# Antibody mutations against a bacterial thioredoxin family protein

The target is a bacterial thioredoxin family protein.

Target sequence: MEIKVCGPGCAKCHEAERIVHEAIAESGVQATVEKVTDFNEIAKLGVFSTPAIIIDGQAKCVGKVPSKKDVLGWLK

Starting antibody Fv, numbered sequentially along each chain: VH: QVQLVQSGAEVKKPGSSVKVSCKASGGSFRRTNISWVRQAPGQGLEWMGGIILIVDEANYAQKFQGRVTITADESTSTAYMELSSLRSEDTAVYYCARNGDGIFGLLFWGQGTLVTVSS VL: DIQMTQSPSSLSASVGDRVTITCRASQSVHKYLNWYQQKPGKAPKLLIYAADRLQSGVPSRFSGSGSGTDFTLTISSLQPEDFATYYCQQHEDGISTFGQGTKVEIK

The two are predicted to dock like this:
Amino acid sequence: MEIKVCGPGCAKCHEAERIVHEAIAESGVQATVEKVTDFNEIAKLGVFSTPAIIIDGQAKCVGKVPSKKDVLGWLK
Amino acid sequence: QVQLVQSGAEVKKPGSSVKVSCKASGGSFRRTNISWVRQAPGQGLEWMGGIILIVDEANYAQKFQGRVTITADESTSTAYMELSSLRSEDTAVYYCARNGDGIFGLLFWGQGTLVTVSS
Amino acid sequence: DIQMTQSPSSLSASVGDRVTITCRASQSVHKYLNWYQQKPGKAPKLLIYAADRLQSGVPSRFSGSGSGTDFTLTISSLQPEDFATYYCQQHEDGISTFGQGTKVEIK
Repeated sequence: MEIKVCGPGCAKCHEAERIVHEAIAESGVQATVEKVTDFNEIAKLGVFSTPAIIIDGQAKCVGKVPSKKDVLGWLK
Repeated sequence: QVQLVQSGAEVKKPGSSVKVSCKASGGSFRRTNISWVRQAPGQGLEWMGGIILIVDEANYAQKFQGRVTITADESTSTAYMELSSLRSEDTAVYYCARNGDGIFGLLFWGQGTLVTVSS
Repeated sequence: DIQMTQSPSSLSASVGDRVTITCRASQSVHKYLNWYQQKPGKAPKLLIYAADRLQSGVPSRFSGSGSGTDFTLTISSLQPEDFATYYCQQHEDGISTFGQGTKVEIK
């Protein structure tokens, strides 16, 4: 499972990344997490606000910090 | 090339609704944001809302929350904006606009749709 | 919603002058800031995106700078075709806002 956390490294982006790592640890899912900070690369993924979470090429949330419950649901 | 073609001008009475269409051609529809921006005569640009097509999620400016609905139909590459409970101050040109590929700005704009609200 | 305050509301300048227009956001928008030019009867034209990136086909006399809350559009040597209204736009978190616009008149 490949997870992308998109954003320029703001506080919301760090919070989103932390929640993703917590959800991975809690679920036991084997996943890689990549930070994407380049604006052009983020735009190519079809997102234009941050933070954004993309799992296996599918955008799951854009422009907000997800809840851990949401992330756990996406990891199933 | 990318083109956005909007539905034609409309004259509406106060209290009614209007639905403006925006048909996109060229480029990828799925990987875009479509924004709706209006401009009253002699006034500035006002962002009303937009739809993030990759997550199928619409967002609205607080001023329009509850009156505007933005939707899209991927099969026809068409976005829609519906504004309800029209008032005379809603008289404006309504634009749809989308980002460029790999570009954060609204590069492509429709021709605009004049909506006139009068008795 | 994040408010964008644009200054000045209008200005007059001569051909060849350096023109500076500013935008201030009510909270940080990082570099999610675009600049547009609009001429009467036309849709807006994208000039600058991501605060400081010049869109293809836009003359190099246009430049953008800033990050966070304070942003500047500069026209290094004003030309007659630059008579227009200029807008900034933030799009940080899915809710976008335009500044009120700056009308540039050439005298």

All structures and mutation effects here are computed predictions, not measurements.

## Candidate 1

Heavy-chain Val55 rests on target Ala59 and Val62, and heavy-chain Phe104 on target Phe39, Ile42, Ala43 and Phe48. What follows from changing valine 55 to tryptophan and phenylalanine 104 to isoleucine?

Result: Predicted affinity is lower, so the starting antibody remains the working design. The complex cannot be placed reliably, and either mutation could be responsible.

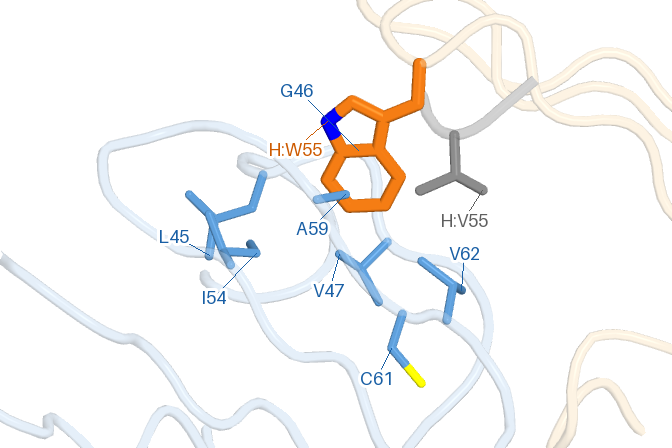
Heavy-chain valine 55 to tryptophan near target Ala59 and Val62, with the old side chain gray, the new one orange and target residues blue. The close-ups each come from a single predicted structure, whose polar contacts are dashed; the text goes by what most predictions agree on, which may be fewer bonds.

## Candidate 2

Heavy-chain Glu57, in CDR-H2, forms a salt bridge with target Lys64. How does glutamate 57 to glutamine fare?

Result: Computed binding is essentially unchanged, and glutamate stays. Glutamine lies against Lys64 and hydrogen-bonds to the target's Val62 backbone, perhaps offsetting the lost charge pair and contacts lost elsewhere.

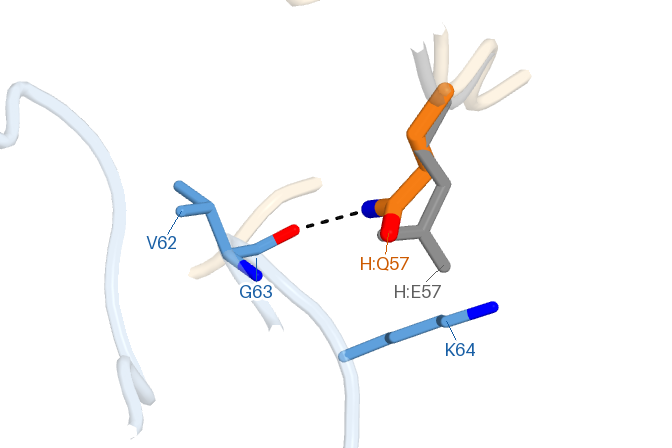
Heavy-chain glutamate 57 to glutamine by target Val62 and Lys64, with the old binder overlaid on the new pose.

## Candidate 3

Heavy-chain Asn33, in CDR-H1, leans on target Phe48. What does asparagine 33 to isoleucine do?

Result: The mutation brings a predicted loss and is dropped. No dependable binding arrangement emerges, so contacts cannot explain why.

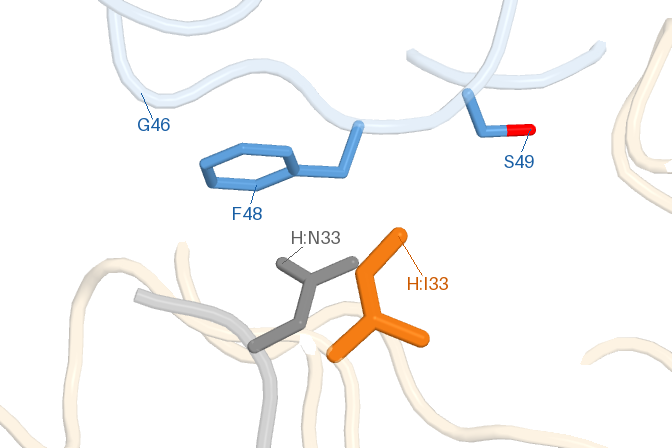
Heavy-chain asparagine 33 to isoleucine near target Phe48.

## Candidate 4

Light-chain Tyr32 touches target Phe39 and hydrogen-bonds to target Thr50, while light-chain Gly94 makes a backbone hydrogen bond to target Ser49. What happens with tyrosine 32 to phenylalanine plus glycine 94 to alanine?

Result: Predicted affinity is far higher, and both mutations enter the working design. Phe32 packs against target Pro8, Phe39 and Thr50. Backbone-to-backbone hydrogen bonds now join Ala94 to target Gly63 and light-chain Glu92 to target Thr50. CDR-L3 may sit more snugly, though neither mutation can be credited alone.

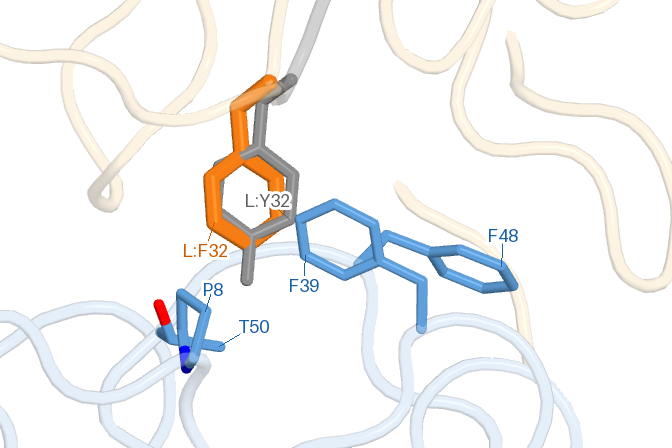
Light-chain tyrosine 32 to phenylalanine among target Pro8, Phe39 and Thr50.

## Candidate 5

Heavy-chain Ile103, in CDR-H3, only grazes target Phe48. What is the effect of isoleucine 103 to phenylalanine?

Result: Computed binding goes down, and isoleucine is kept. The ring merely brushes target Ala43 and Phe48, apparently adding bulk without useful packing.

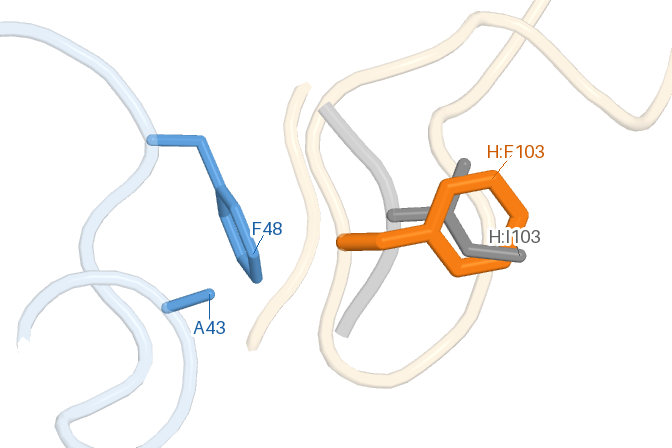
Heavy-chain isoleucine 103 to phenylalanine near target Ala43 and Phe48.

## Candidate 6

Heavy-chain Asn99 sits against target Phe48. How does asparagine 99 to glycine compare?

Result: Predicted affinity is lower, so asparagine remains. Glycine makes no lasting target contact, probably leaving Phe48 less covered and CDR-H3 more flexible.

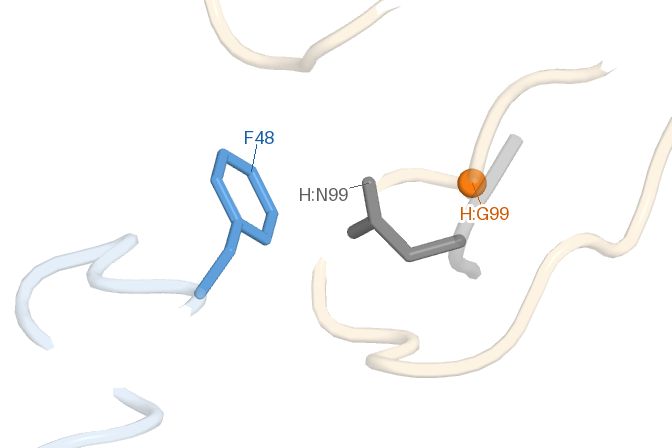
Heavy-chain asparagine 99 to glycine beside target Phe48.

## Candidate 7

Heavy-chain Val55 now contacts target Ala59, Lys60 and Val62, and light-chain His91 hydrogen-bonds to the target's Phe48 backbone. What comes of valine 55 to isoleucine with histidine 91 to threonine?

Result: A large predicted loss rules out the pair. Ile55 keeps valine's partners, but Thr91 scarcely reaches the target, and light-chain Glu92 loses its backbone bond to target Thr50. This points to position 91 without isolating it.

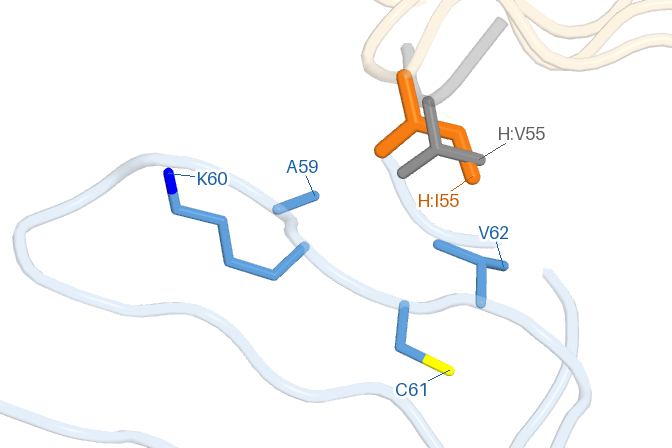
Heavy-chain valine 55 to isoleucine against target Ala59, Lys60 and Val62.

## Candidate 8

Light-chain Ala94 nestles against target Gly63, their backbones hydrogen-bonded. What does alanine 94 to tyrosine bring?

Result: Computed binding goes down sharply, and alanine stays. Tyrosine touches target Gly63 and Lys64, but the backbone bond disappears, as does light-chain Asp93's contact with Gly63. The ring likely prevents a close approach.

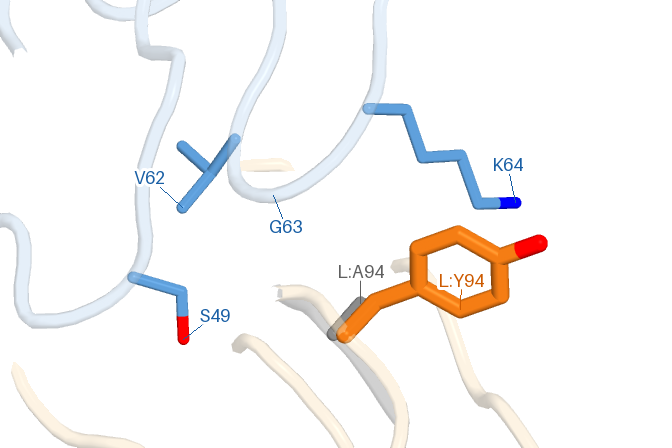
Light-chain alanine 94 to tyrosine near target Gly63 and Lys64.

## Candidate 9

Heavy-chain Phe104 lies against target Phe39, Ala43 and Phe48. How does phenylalanine 104 to tyrosine perform?

Result: Predicted affinity is higher, and Tyr104 joins the working design. The ring keeps those partners and gains a hydrogen bond to the Phe39 backbone, so the hydroxyl plausibly adds an anchor without sacrificing packing.

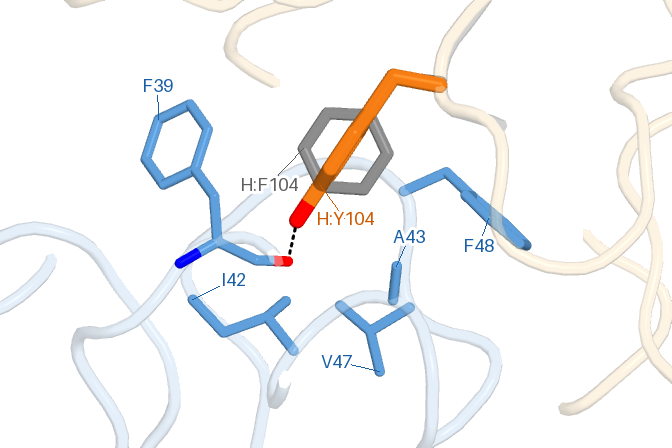
Heavy-chain phenylalanine 104 to tyrosine among target Phe39, Ala43 and Phe48.

## Candidate 10

Heavy-chain Ile103 skims target Phe48, while heavy-chain Tyr104 holds the target's Phe39, Ala43 and Phe48 patch. What about isoleucine 103 to tryptophan with tyrosine 104 to isoleucine?

Result: Predicted affinity is much lower, and neither mutation is kept. Trp103 spreads across that patch and its neighbors, while Ile104 loses steady contact. Broad tryptophan packing seems unable to replace the anchored tyrosine, though the two effects are entangled.

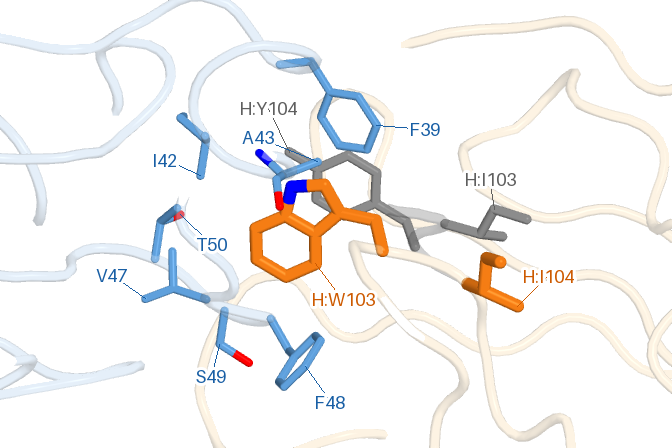
Heavy-chain isoleucine 103 to tryptophan and tyrosine 104 to isoleucine near target Phe39, Ala43 and Phe48.

## Candidate 11

Light-chain His30, in CDR-L1, meets target Pro8 and Cys10. Does histidine 30 to phenylalanine matter?

Result: Computed binding holds about level, and histidine remains. Phenylalanine also reaches target Gly9, but either ring appears adequate against this loop.

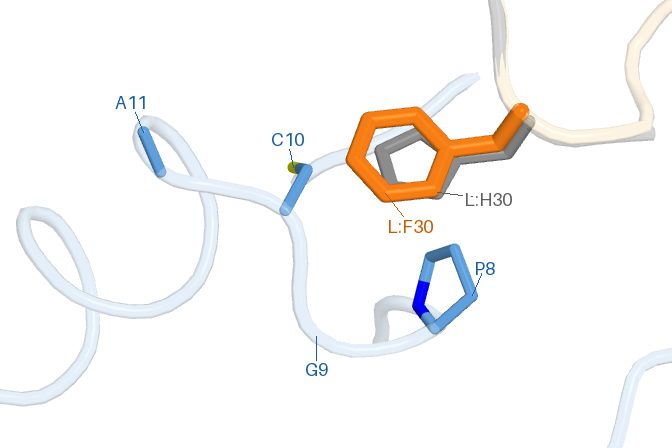
Light-chain histidine 30 to phenylalanine along target Pro8, Gly9 and Cys10.

## Candidate 12

Heavy-chain Ile103 has only a glancing contact with target Phe48. What follows from isoleucine 103 to threonine?

Result: The predicted loss is large, so isoleucine stays. Threonine is equally peripheral, and light-chain Glu92 loses a salt bridge to target Lys12. Local contacts explain little; isoleucine's size and hydrophobicity may support the shape of CDR-H3.

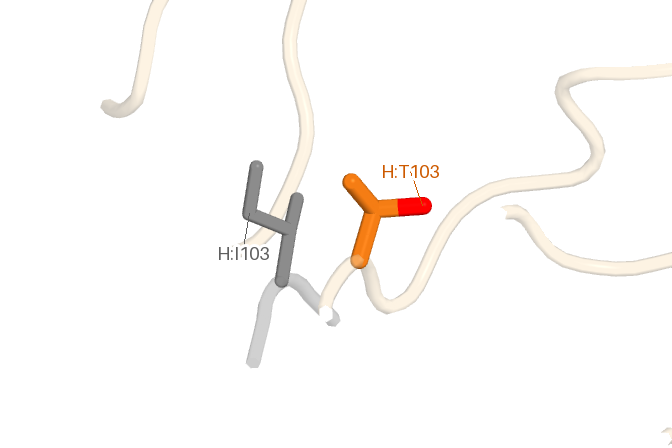
Heavy-chain isoleucine 103 to threonine, with no target residue near enough to draw.

## Candidate 13

Heavy-chain Ile52, in CDR-H2, presses on target Val62. How does isoleucine 52 to leucine fare?

Result: Computed binding goes down steeply, and the mutation is discarded. Leucine still touches Val62, so the contacts leave this unexplained. Isoleucine's branching near the backbone may fit better.

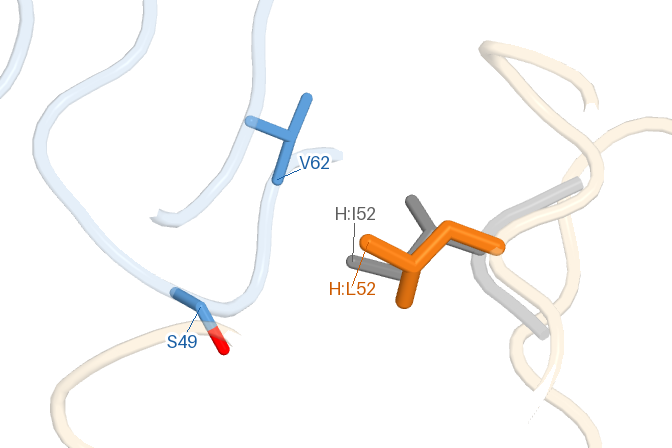
Heavy-chain isoleucine 52 to leucine beside target Val62.

## Candidate 14

Heavy-chain Glu57 still pairs with target Lys64. What does glutamate 57 to glutamine do in the current working design?

Result: This time predicted affinity is lower, and glutamate is retained. Glutamine again bonds to the target's Val62 backbone, but the salt bridges to target Lys64 and, from light-chain Glu92, to target Lys12 both go. The mutation's cost seems to depend on the surrounding interface.

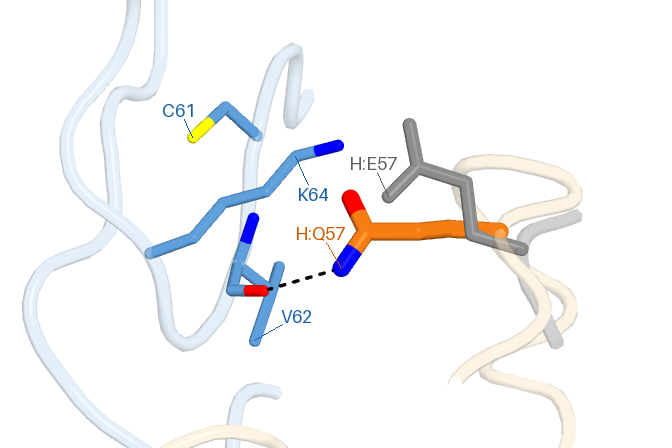
Heavy-chain glutamate 57 to glutamine near target Val62 and Lys64.

## Candidate 15

Heavy-chain Gly102, in CDR-H3, hardly reaches target Ala43 and Phe48. What is the effect of glycine 102 to phenylalanine?

Result: A predicted gain carries Phe102 into the working design. The ring settles on target Lys44, probably using the hydrocarbon stretch of that helix side chain as fresh packing surface.

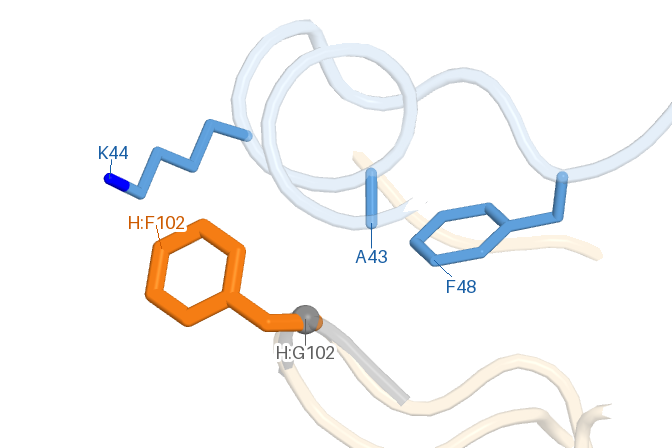
Heavy-chain glycine 102 to phenylalanine by target Ala43, Lys44 and Phe48.

## Candidate 16

Light-chain Arg53, in CDR-L2, hydrogen-bonds to target Asn40. What happens with arginine 53 to threonine?

Result: Predicted affinity barely moves, and arginine stays. Threonine has no persistent target contact, and light-chain Glu92 loses its bridge to target Lys12, suggesting neither interaction contributes much here.

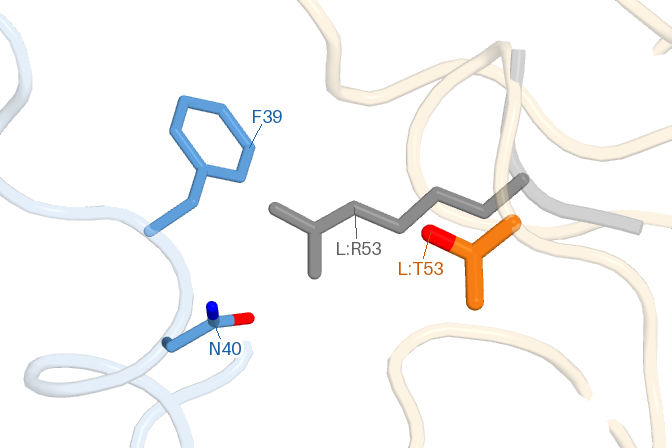
Light-chain arginine 53 to threonine near target Phe39 and Asn40.

## Candidate 17

Light-chain Phe32 covers target Pro8, Phe39 and Thr50, while light-chain Glu92 pairs with target Lys12 and bonds backbone-to-backbone with Thr50. How do phenylalanine 32 to glutamate and glutamate 92 to tyrosine fare together?

Result: Computed binding goes down greatly, and both are rejected. Glu32 hydrogen-bonds to Thr50 but leaves Pro8; Tyr92 touches target Cys10 and Lys12 but loses both polar links. A charge beside Phe39 may be costly, though either mutation could be to blame.

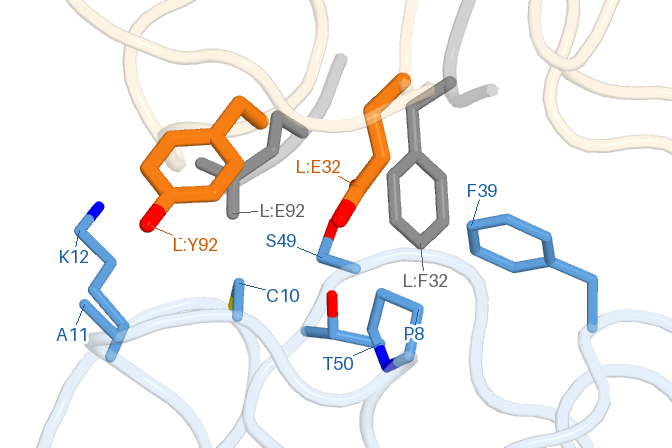
Light-chain phenylalanine 32 to glutamate and glutamate 92 to tyrosine near target Lys12, Phe39 and Thr50.

## Candidate 18

Heavy-chain Asn33 now only brushes target Phe48. What does asparagine 33 to aspartate bring?

Result: Predicted affinity is higher, and Asp33 is adopted. It packs more fully against Phe48. Given isoleucine's earlier loss, a compact polar side chain seems suitable, although the contacts reveal no role for the charge.

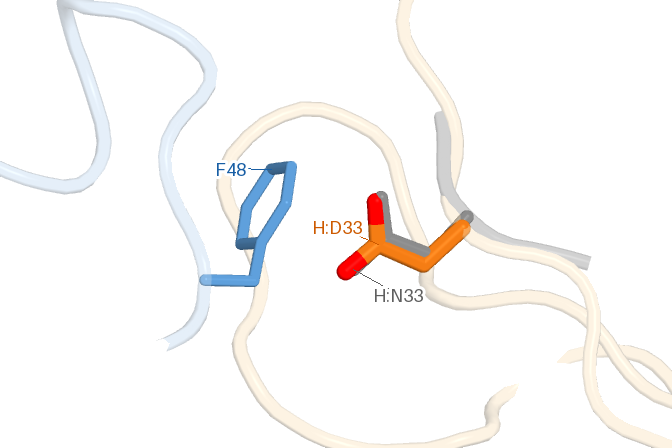
Heavy-chain asparagine 33 to aspartate beside target Phe48.

## What the target wants

Candidate 18 is the best design overall, with a confidently modelled interface and far higher predicted affinity than the start. It carries heavy-chain Asp33, Phe102 and Tyr104 with light-chain Phe32 and Ala94.

Final sequence: VH: QVQLVQSGAEVKKPGSSVKVSCKASGGSFRRTDISWVRQAPGQGLEWMGGIILIVDEANYAQKFQGRVTITADESTSTAYMELSSLRSEDTAVYYCARNGDFIYGLLFWGQGTLVTVSS VL: DIQMTQSPSSLSASVGDRVTITCRASQSVHKFLNWYQQKPGKAPKLLIYAADRLQSGVPSRFSGSGSGTDFTLTISSLQPEDFATYYCQQHEDAISTFGQGTKVEIK

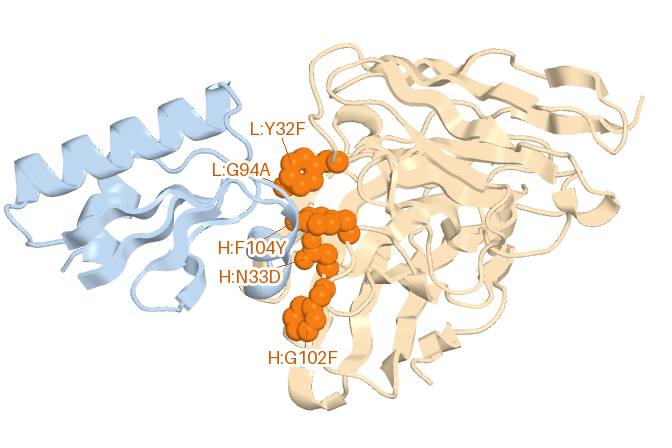
The final complex, with the target pale blue, the binder pale orange and mutated side chains as orange spheres.

The predictions favor aromatic rings around the target's Phe39, Ala43, Lys44 and Phe48: heavy-chain Tyr104 with its hydrogen bond, heavy-chain Phe102 and, from a paired mutation, light-chain Phe32. Target Phe48 also suits compact polar neighbors, heavy-chain Asp33 and Asn99.

They favor a CDR-L3 lying close to the target's backbone at Phe48, Thr50 and Gly63, with light-chain His91 and Glu92 retained and a small residue at 94. Across target Ala59 to Lys64, they support keeping heavy-chain Ile52, Val55 and the acidic Glu57. Light-chain positions 30 and 53 appear more forgiving.

The predictions argue against bulk at light-chain 94, isoleucine at heavy-chain 33, glycine at heavy-chain 99, losing the ring at heavy-chain 104, and replacing heavy-chain Ile52 or Ile103, even when the target contacts look unchanged.